A surface rich in lysine and arginine poses a particular chemical problem: its side chains are long, mobile and well hydrated, so a binder must repay the cost of holding them still and displacing their water. The site on this target, a DUF1413 domain-containing protein from Bacillota, combined such residues with small helical residues and a neighbouring loop. All structures and binding effects described here were computed, and none is an experimental finding.

Target sequence: MTTWRFDLNDEYSRKLEEAAAVRRLSVPDYIRYKLFGEMTIFSVDEVIKRIQAGDFEGREFTIPDVFSDEEWSHISKGSAGVLGKNFNAYIMEHPSLGIRFIADKTIKRRAVYTYIIN

Starting 90-residue minibinder: GKVKIKDASDEELKEIMKEIKPLIDEVREASKIGLSAENEALAKLFDYIGDTFEVENDFMGLLYFELQKFIDNPNFDLEELKDFFVELLQ

Here is the predicted structure of the unmutated complex.
């Protein structure tokens, strides 16, 4: 692992911290996201955190709904498939999360989920 | 451009299945190594399918489970695989 060090003036430090906070990312993760366009936000852990923090309770949603259009535009088809597989497997093994898979193929063949805490 | 199932000939689809079958075989073999190897092989398979066909991004999350029978069992031919994709993507 390589550590990089650089200095930012107070104005740019504040802008960076604010930008990262808007996306609920650490500063290092936000830097990775902006420089490389992908990566640490497309994980099962991040999807679950966003579902729990967001406005999803009692609603049907898909994994892309958890991300902005800009964020989702950075995922490859391969990574989207792997994320979907891993997320589905994880919630099946952890029913206490209250996230359930609903296969609705009648309208759009979409991987649809609900989030209900009781 | 991407291939539309309704417009593709059986011969064109079978040529595509010749590319998909070894990618499925690679997932099966990678699953014997571990989860990291399997996910890497799956990403390659899904990239090919997504680059080849018109598939919605959120459906990519289900594609593993739709392909499970081929991943688990090598006893299928190109015609069976073609028929599966026609049914899946029509």
């Amino acid at each position: 692992m390589t550590t990089w060090r650089f200095d930012l003036n107070d104005e740019y430090s504040r802008k960076l911290e604010e930008a990262a906070a808007v996306r609920r990312l650490s500063v290092p993760d936000y830097i990775r996201y902006k420089l490389f366009g992908e990566m640490t936000i497309f994980s099962v852990d991040e999807v679950i955190k966003r579902i729990q923090a967001g406005d999803f309770e009692g609603r049907e949603f898909t994994i892309p709904d958890v991300f902005s259009d800009e964020e989702w535009s950075h995922i490859s088809k391969g990574s989207a498939g792997v994320l979907g597989k891993n997320f589905n497997a994880y919630i099946m093994e952890h029913p206490s999360l209250g996230i359930r898979f609903i296969a609705d193929k009648t309208i759009k063949r979409r991987a649809v989920y609900t989030y209900i805490i009781n | 451009g991407k291939v539309k199932i309704k417009d593709a000939s059986d011969e064109e689809l079978k040529e595509i299945m010749k590319e998909i079958k070894p990618l499925i075989d690679e997932v099966r073999e990678a699953s014997k190594i571990g989860l990291s190897a399997e996910n890497e092989a799956l990403a390659k398979l899904f990239d090919y399918i997504g680059d080849t066909f018109e598939v919605e991004n959120d459906f990519m999350g289900l594609l593993y489970f739709e392909l499970q029978k081929f991943i688990d069992n090598p006893n299928f031919d190109l015609e069976e695989l073609k028929d599966f994709f026609v049914e899946l993507l029509q």

The binder's second helix lay along target G78, G81, V82 and K85. The following loop and third helix reached target W72, K77, N88 and the loop at R109 to A111, while the fourth helix met target R109.

The first variant carried E87Y, replacing a fourth-helix glutamate that had no lasting target contact. It was predicted to bind about as well as the starting design and was not kept. The tyrosine found no steady partner either.

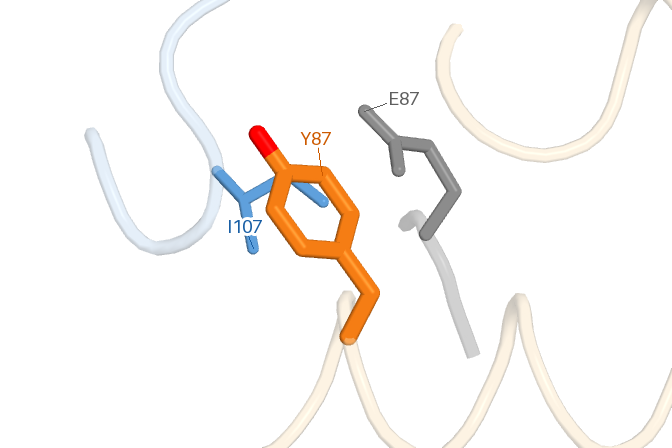
E87Y near target I107, with the old side chain gray, the new one orange and the target blue. Dashes in these pictures mark polar contacts in a single prediction; a bond that most other predictions lack is treated as absent in the text.

E56D shortened a binder loop residue that grazed target K108 and R110. It made predicted binding no different and was set aside. D56 had no steady contact, although binder E38 gained a salt bridge to target K85 and binder L62 leaned on target R109.

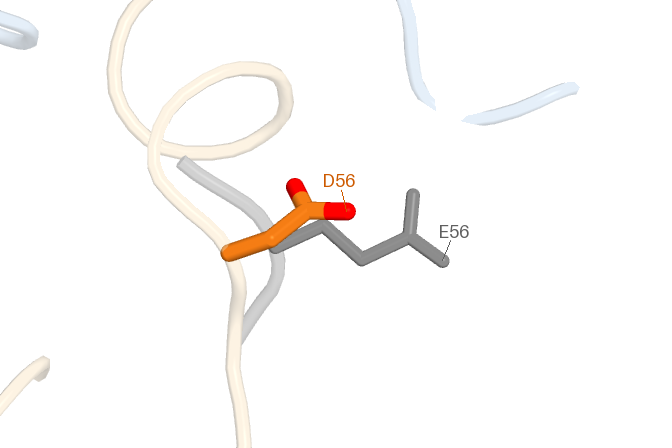
E56D, with the old binder laid onto the new pose and no target residue close enough to draw.

N39Y/G50Y altered the second helix, where N39 rested on target V82 and hydrogen-bonded to target K85, and G50 brushed target K77. With these changes, the modelled grip was far worse. No reliable bound arrangement emerged. Bulky rings may have crowded the interface, but neither was tested alone.

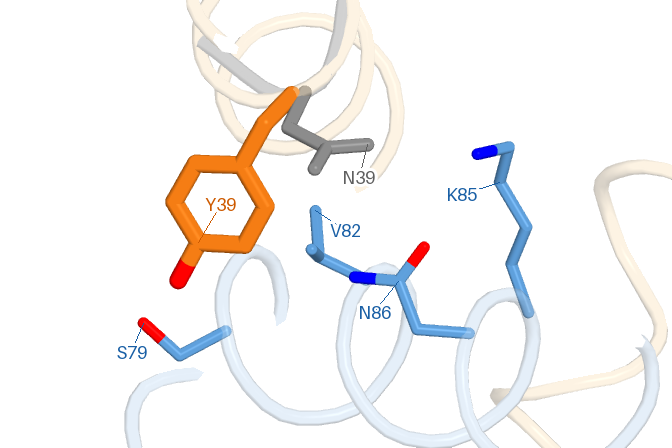
N39Y laid onto the earlier pose, with target S79, V82, K85 and N86.

N39V/F59N replaced the same asparagine along with a loop phenylalanine that lay against target R109. This binder was expected to bind less avidly than the starting design, and its placement was uncertain. Losing either the hydrogen bond or the ring's packing against arginine could have been responsible.

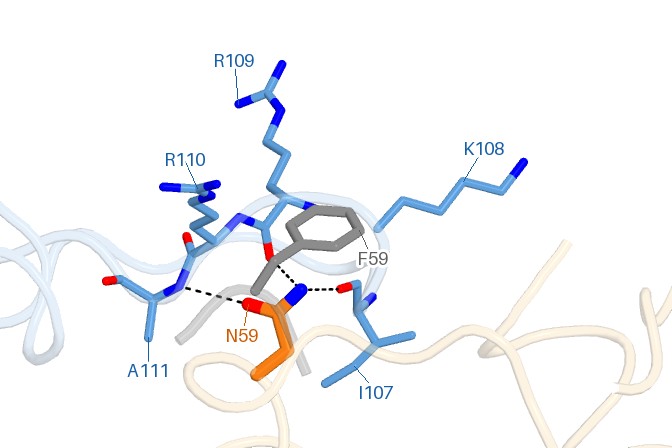
F59N with target I107, K108, R109, R110 and A111.

V55R/Y64A changed a loop valine whose backbone hydrogen-bonded to target K77 and a third-helix tyrosine that rested on target K85. The prediction was for binding much as before, and neither change was kept. R55 preserved the backbone bond but sat near the like charge of target R109, while A64 touched target G81 and K85. New polar contacts from binder E38 and N39 to target K85 and N86 may have offset any cost.

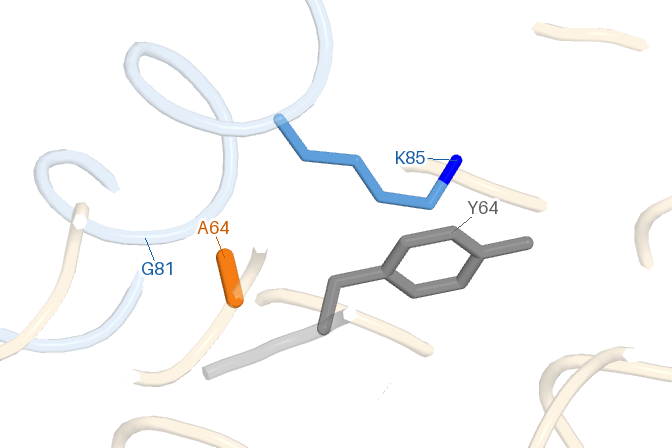
Y64A with target G81 and K85.

F46Y added a hydroxyl to the second-helix ring covering target G81. The variant was predicted to bind about as well, so the starting design stayed. Y46 covered the same glycine, suggesting that either ring suited the flat patch left by a residue without a side chain.

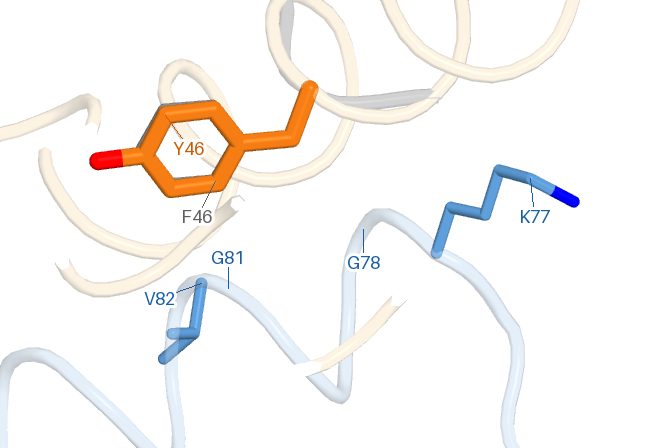
F46Y with target K77, G78, G81 and V82, the old binder laid onto the new pose.

E54K/L62N changed a loop glutamate without steady contacts and a third-helix leucine nestled against target F101 and A111. The pair made predicted binding stronger and became the best design so far. N62 hydrogen-bonded to the backbone of target R109 and lay against R109 and R110, whereas K54 stayed unengaged. Binder E38, N39 and D58 also gained polar contacts with target K85, N86 and W72, respectively. An amide satisfying the target's loop backbone seemed the likelier explanation, though L62N was never isolated.

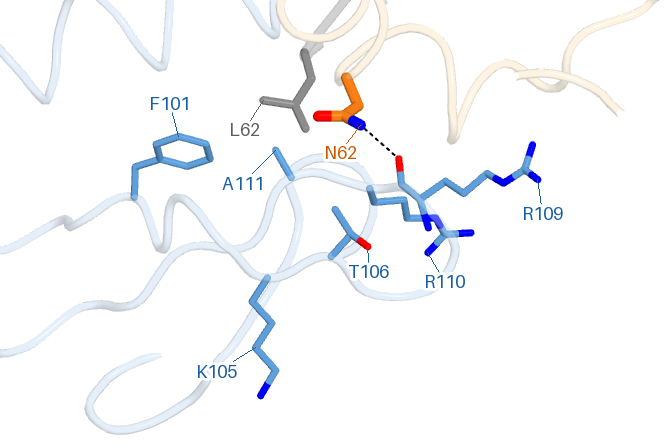
L62N with target F101, K105, T106, R109, R110 and A111.

On that new background, E87D shortened the fourth-helix glutamate, which still lacked a stable partner. The modelled grip was about the same, and the change was left out. D87 also made no lasting contact, although binder N57 settled against target K77.

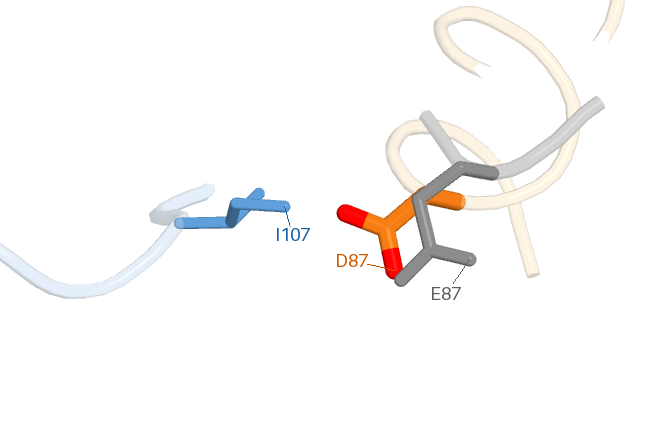
E87D near target I107.

E38Y/F46E/D47W altered second-helix residues that formed, respectively, a salt bridge to target K85, a cover over target G81 and a hydrogen bond to the backbone of target G78. The binder was expected to bind far less avidly than the best design so far and could not be placed reliably. Disturbing ion pairing, packing and hydrogen bonding together probably explained the loss, but their shares were unknown.

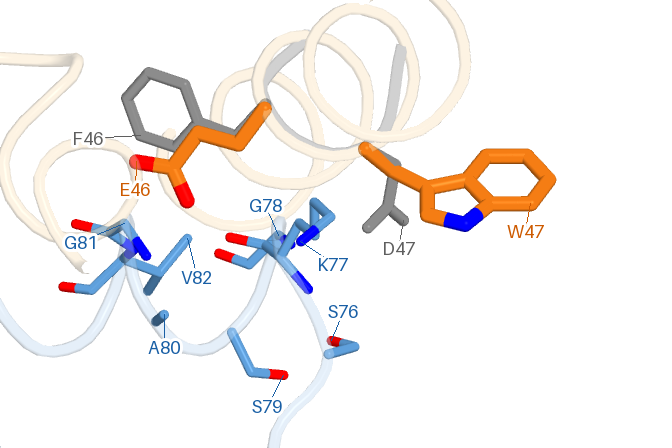
F46E and D47W laid onto the earlier pose, with target S76 through V82.

E38I/L89M replaced the glutamate paired with target K85 and a fourth-helix leucine that skimmed target R109. The prediction pointed to less avid binding, with no dependable structure for the complex. Isoleucine cannot form a salt bridge, a plausible cause, although the methionine may also have contributed.

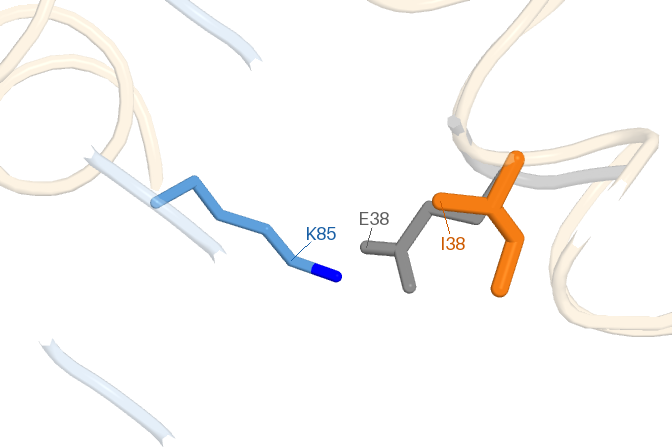
E38I with target K85.

K14E/M60F/G61D combined a first-helix position lacking steady contacts with two in the third helix. M60 lay against target K77 and A80, and G61 lightly touched target A80, G81, G84 and K85. The variant was predicted to bind better, and all three changes were carried forward. D61 hydrogen-bonded to the backbone of target A111, F60 rested on target K77, and E14 remained free. Another anchor on the target loop and a more negative binder could both have helped, but no single change could be credited.

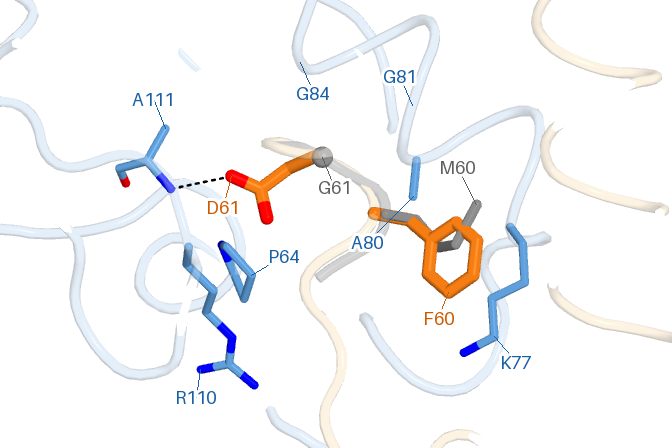
G61D and M60F with target P64, K77, A80, G81, G84, R110 and A111.

E87D was then tried again, now with the backbone of binder E87 hydrogen-bonded to target R109. It made predicted binding stronger and was kept. D87 and binder E66 both formed salt bridges with target R109, while the backbone of binder L88 lost its bond to that arginine. Since E87D had been neutral earlier, the intervening changes had probably brought the arginine within reach of the shorter acid.

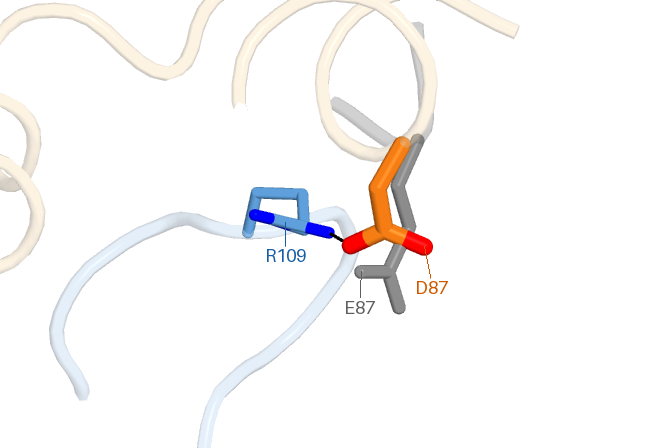
E87D with target R109.

D47R reversed the charge of the second-helix aspartate bonded to the backbone of target G78. With it, the modelled grip was far worse and the bound position unclear. Arginine's side chain cannot accept a hydrogen bond from a backbone NH, and nearby target K77 may also have repelled it.

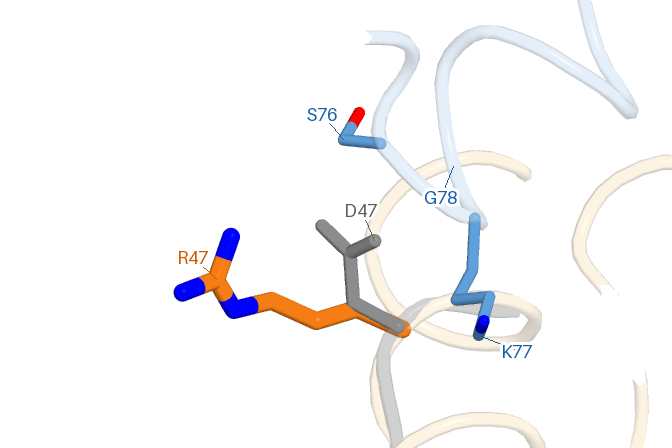
D47R with target S76, K77 and G78.

S36E/L67V/N73D changed residues in the second helix, third helix and a loop, none in steady contact with the target. The binder was expected to bind less avidly than the best design so far. The new residues were equally unengaged, yet binder E66 and D87 lost their salt bridges to target R109, and binder L88 regained its backbone bond. The effect appeared indirect, and the contacts did not reveal which change caused it.

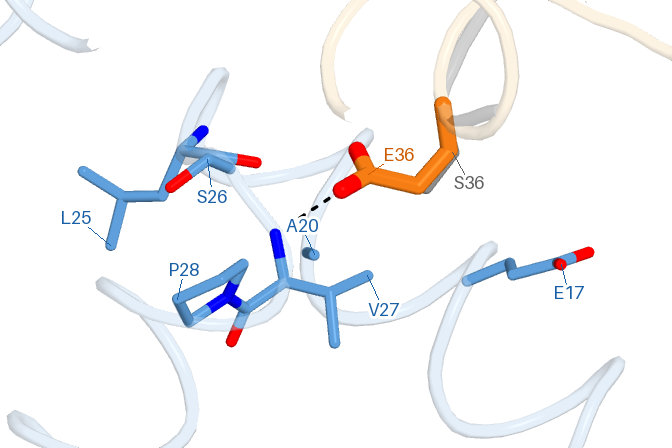
S36E with target E17, A20 and L25 through P28, the old binder laid onto the new pose.

D47S/Y64E replaced the aspartate bonded to target G78 and the tyrosine resting on target K85. The prediction was for far less avid binding, without a trustworthy placement. Because alanine had been tolerated at binder position 64 in an earlier pair, suspicion fell on the lost aspartate, though E64 could have carried its own cost.

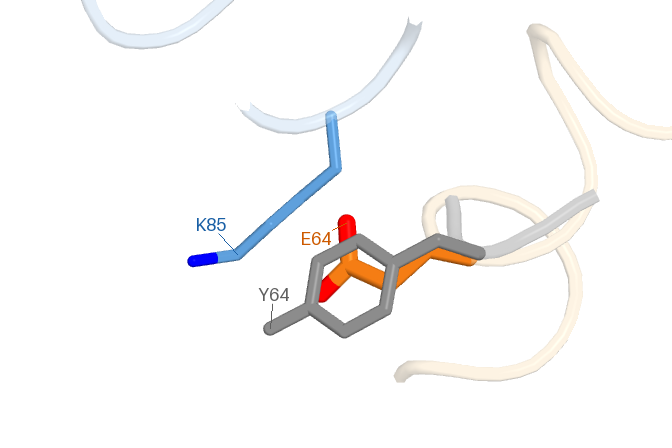
Y64E with target K85.

V55N changed a loop valine that by now had no lasting target contact. The variant was predicted to bind about as well and was not adopted. N55 found no partner either, consistent with a tolerant position.

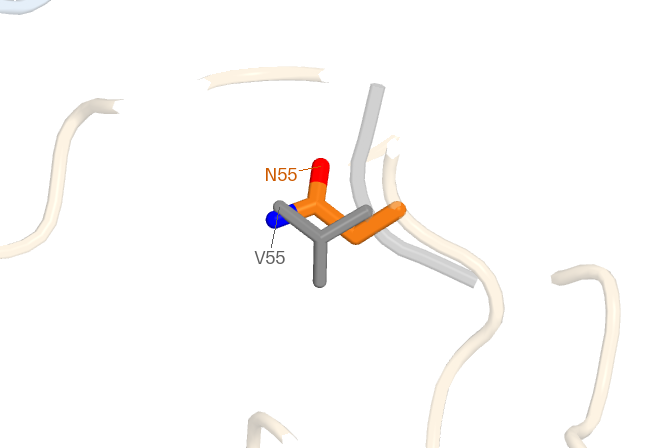
V55N, with no target residue close enough to draw.

D47E/D61T changed the aspartates bonded to the backbones of target G78 and A111; binder D61 also lay against target R110. The pair made predicted binding far weaker. E47 kept the bond to target G78, added one to S76 and pressed against K77 and G78. T61 instead touched target I63 and W72, and binder D58 and N62 lost their hydrogen bonds to the target. Disruption of this network around the target loop was a likely cause, but a penalty from the longer E47 could not be excluded.

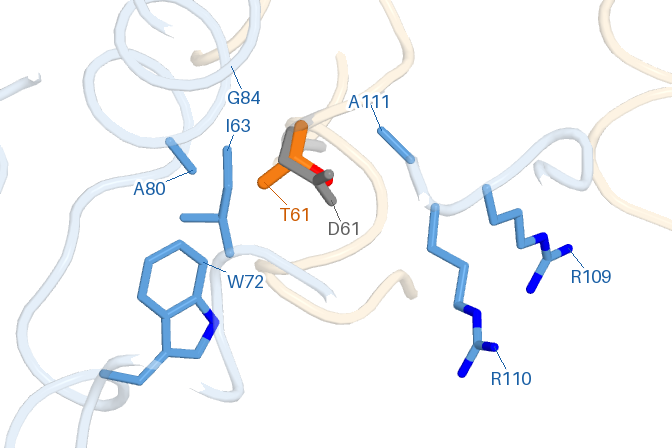
D61T with target I63, W72, A80, G84, R109, R110 and A111.

The best design overall carried K14E/E54K/M60F/G61D/L62N/E87D. It was predicted to bind far better than the start, with a confidently modelled interface.

Final sequence: GKVKIKDASDEELEEIMKEIKPLIDEVREASKIGLSAENEALAKLFDYIGDTFKVENDFFDNLYFELQKFIDNPNFDLEELKDFFVDLLQ

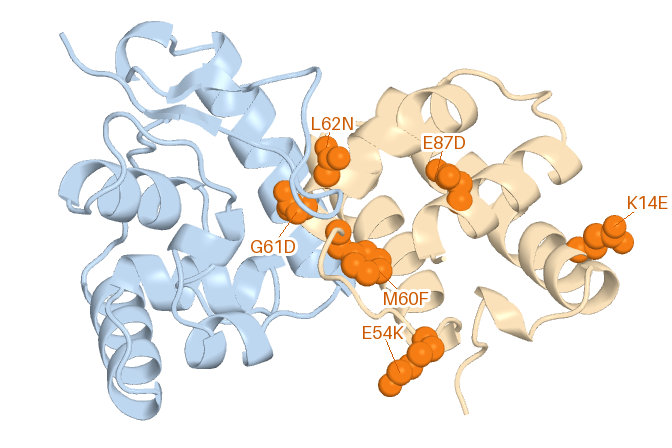
The final complex, with the target pale blue, the binder pale orange and side chains that differ from the start as orange spheres.

The predictions favored short polar side chains that met the target's backbone: binder D47 at target G78, D61 at target A111 and N62 at target R109. Only position 47 was tested alone among these. They also favored acids facing basic side chains, with binder E38 at target K85 and binder E66 and D87 at target R109, although D87 helped only after other changes were in place. Around these anchors, the best design kept an aromatic ring at binder position 46 over target G81, a compact amide at position 39 beside target V82 and K85, and binder F59, F60 and F65 against target R109, K77 and N88.

Binder loop positions 55 and 56 tolerated the changes tried. The predictions disfavored variants that replaced binder D47, even those offering serine or glutamate alongside another change, as well as combinations that removed binder E38 or N39 or loosened the polar network around target R109 to A111.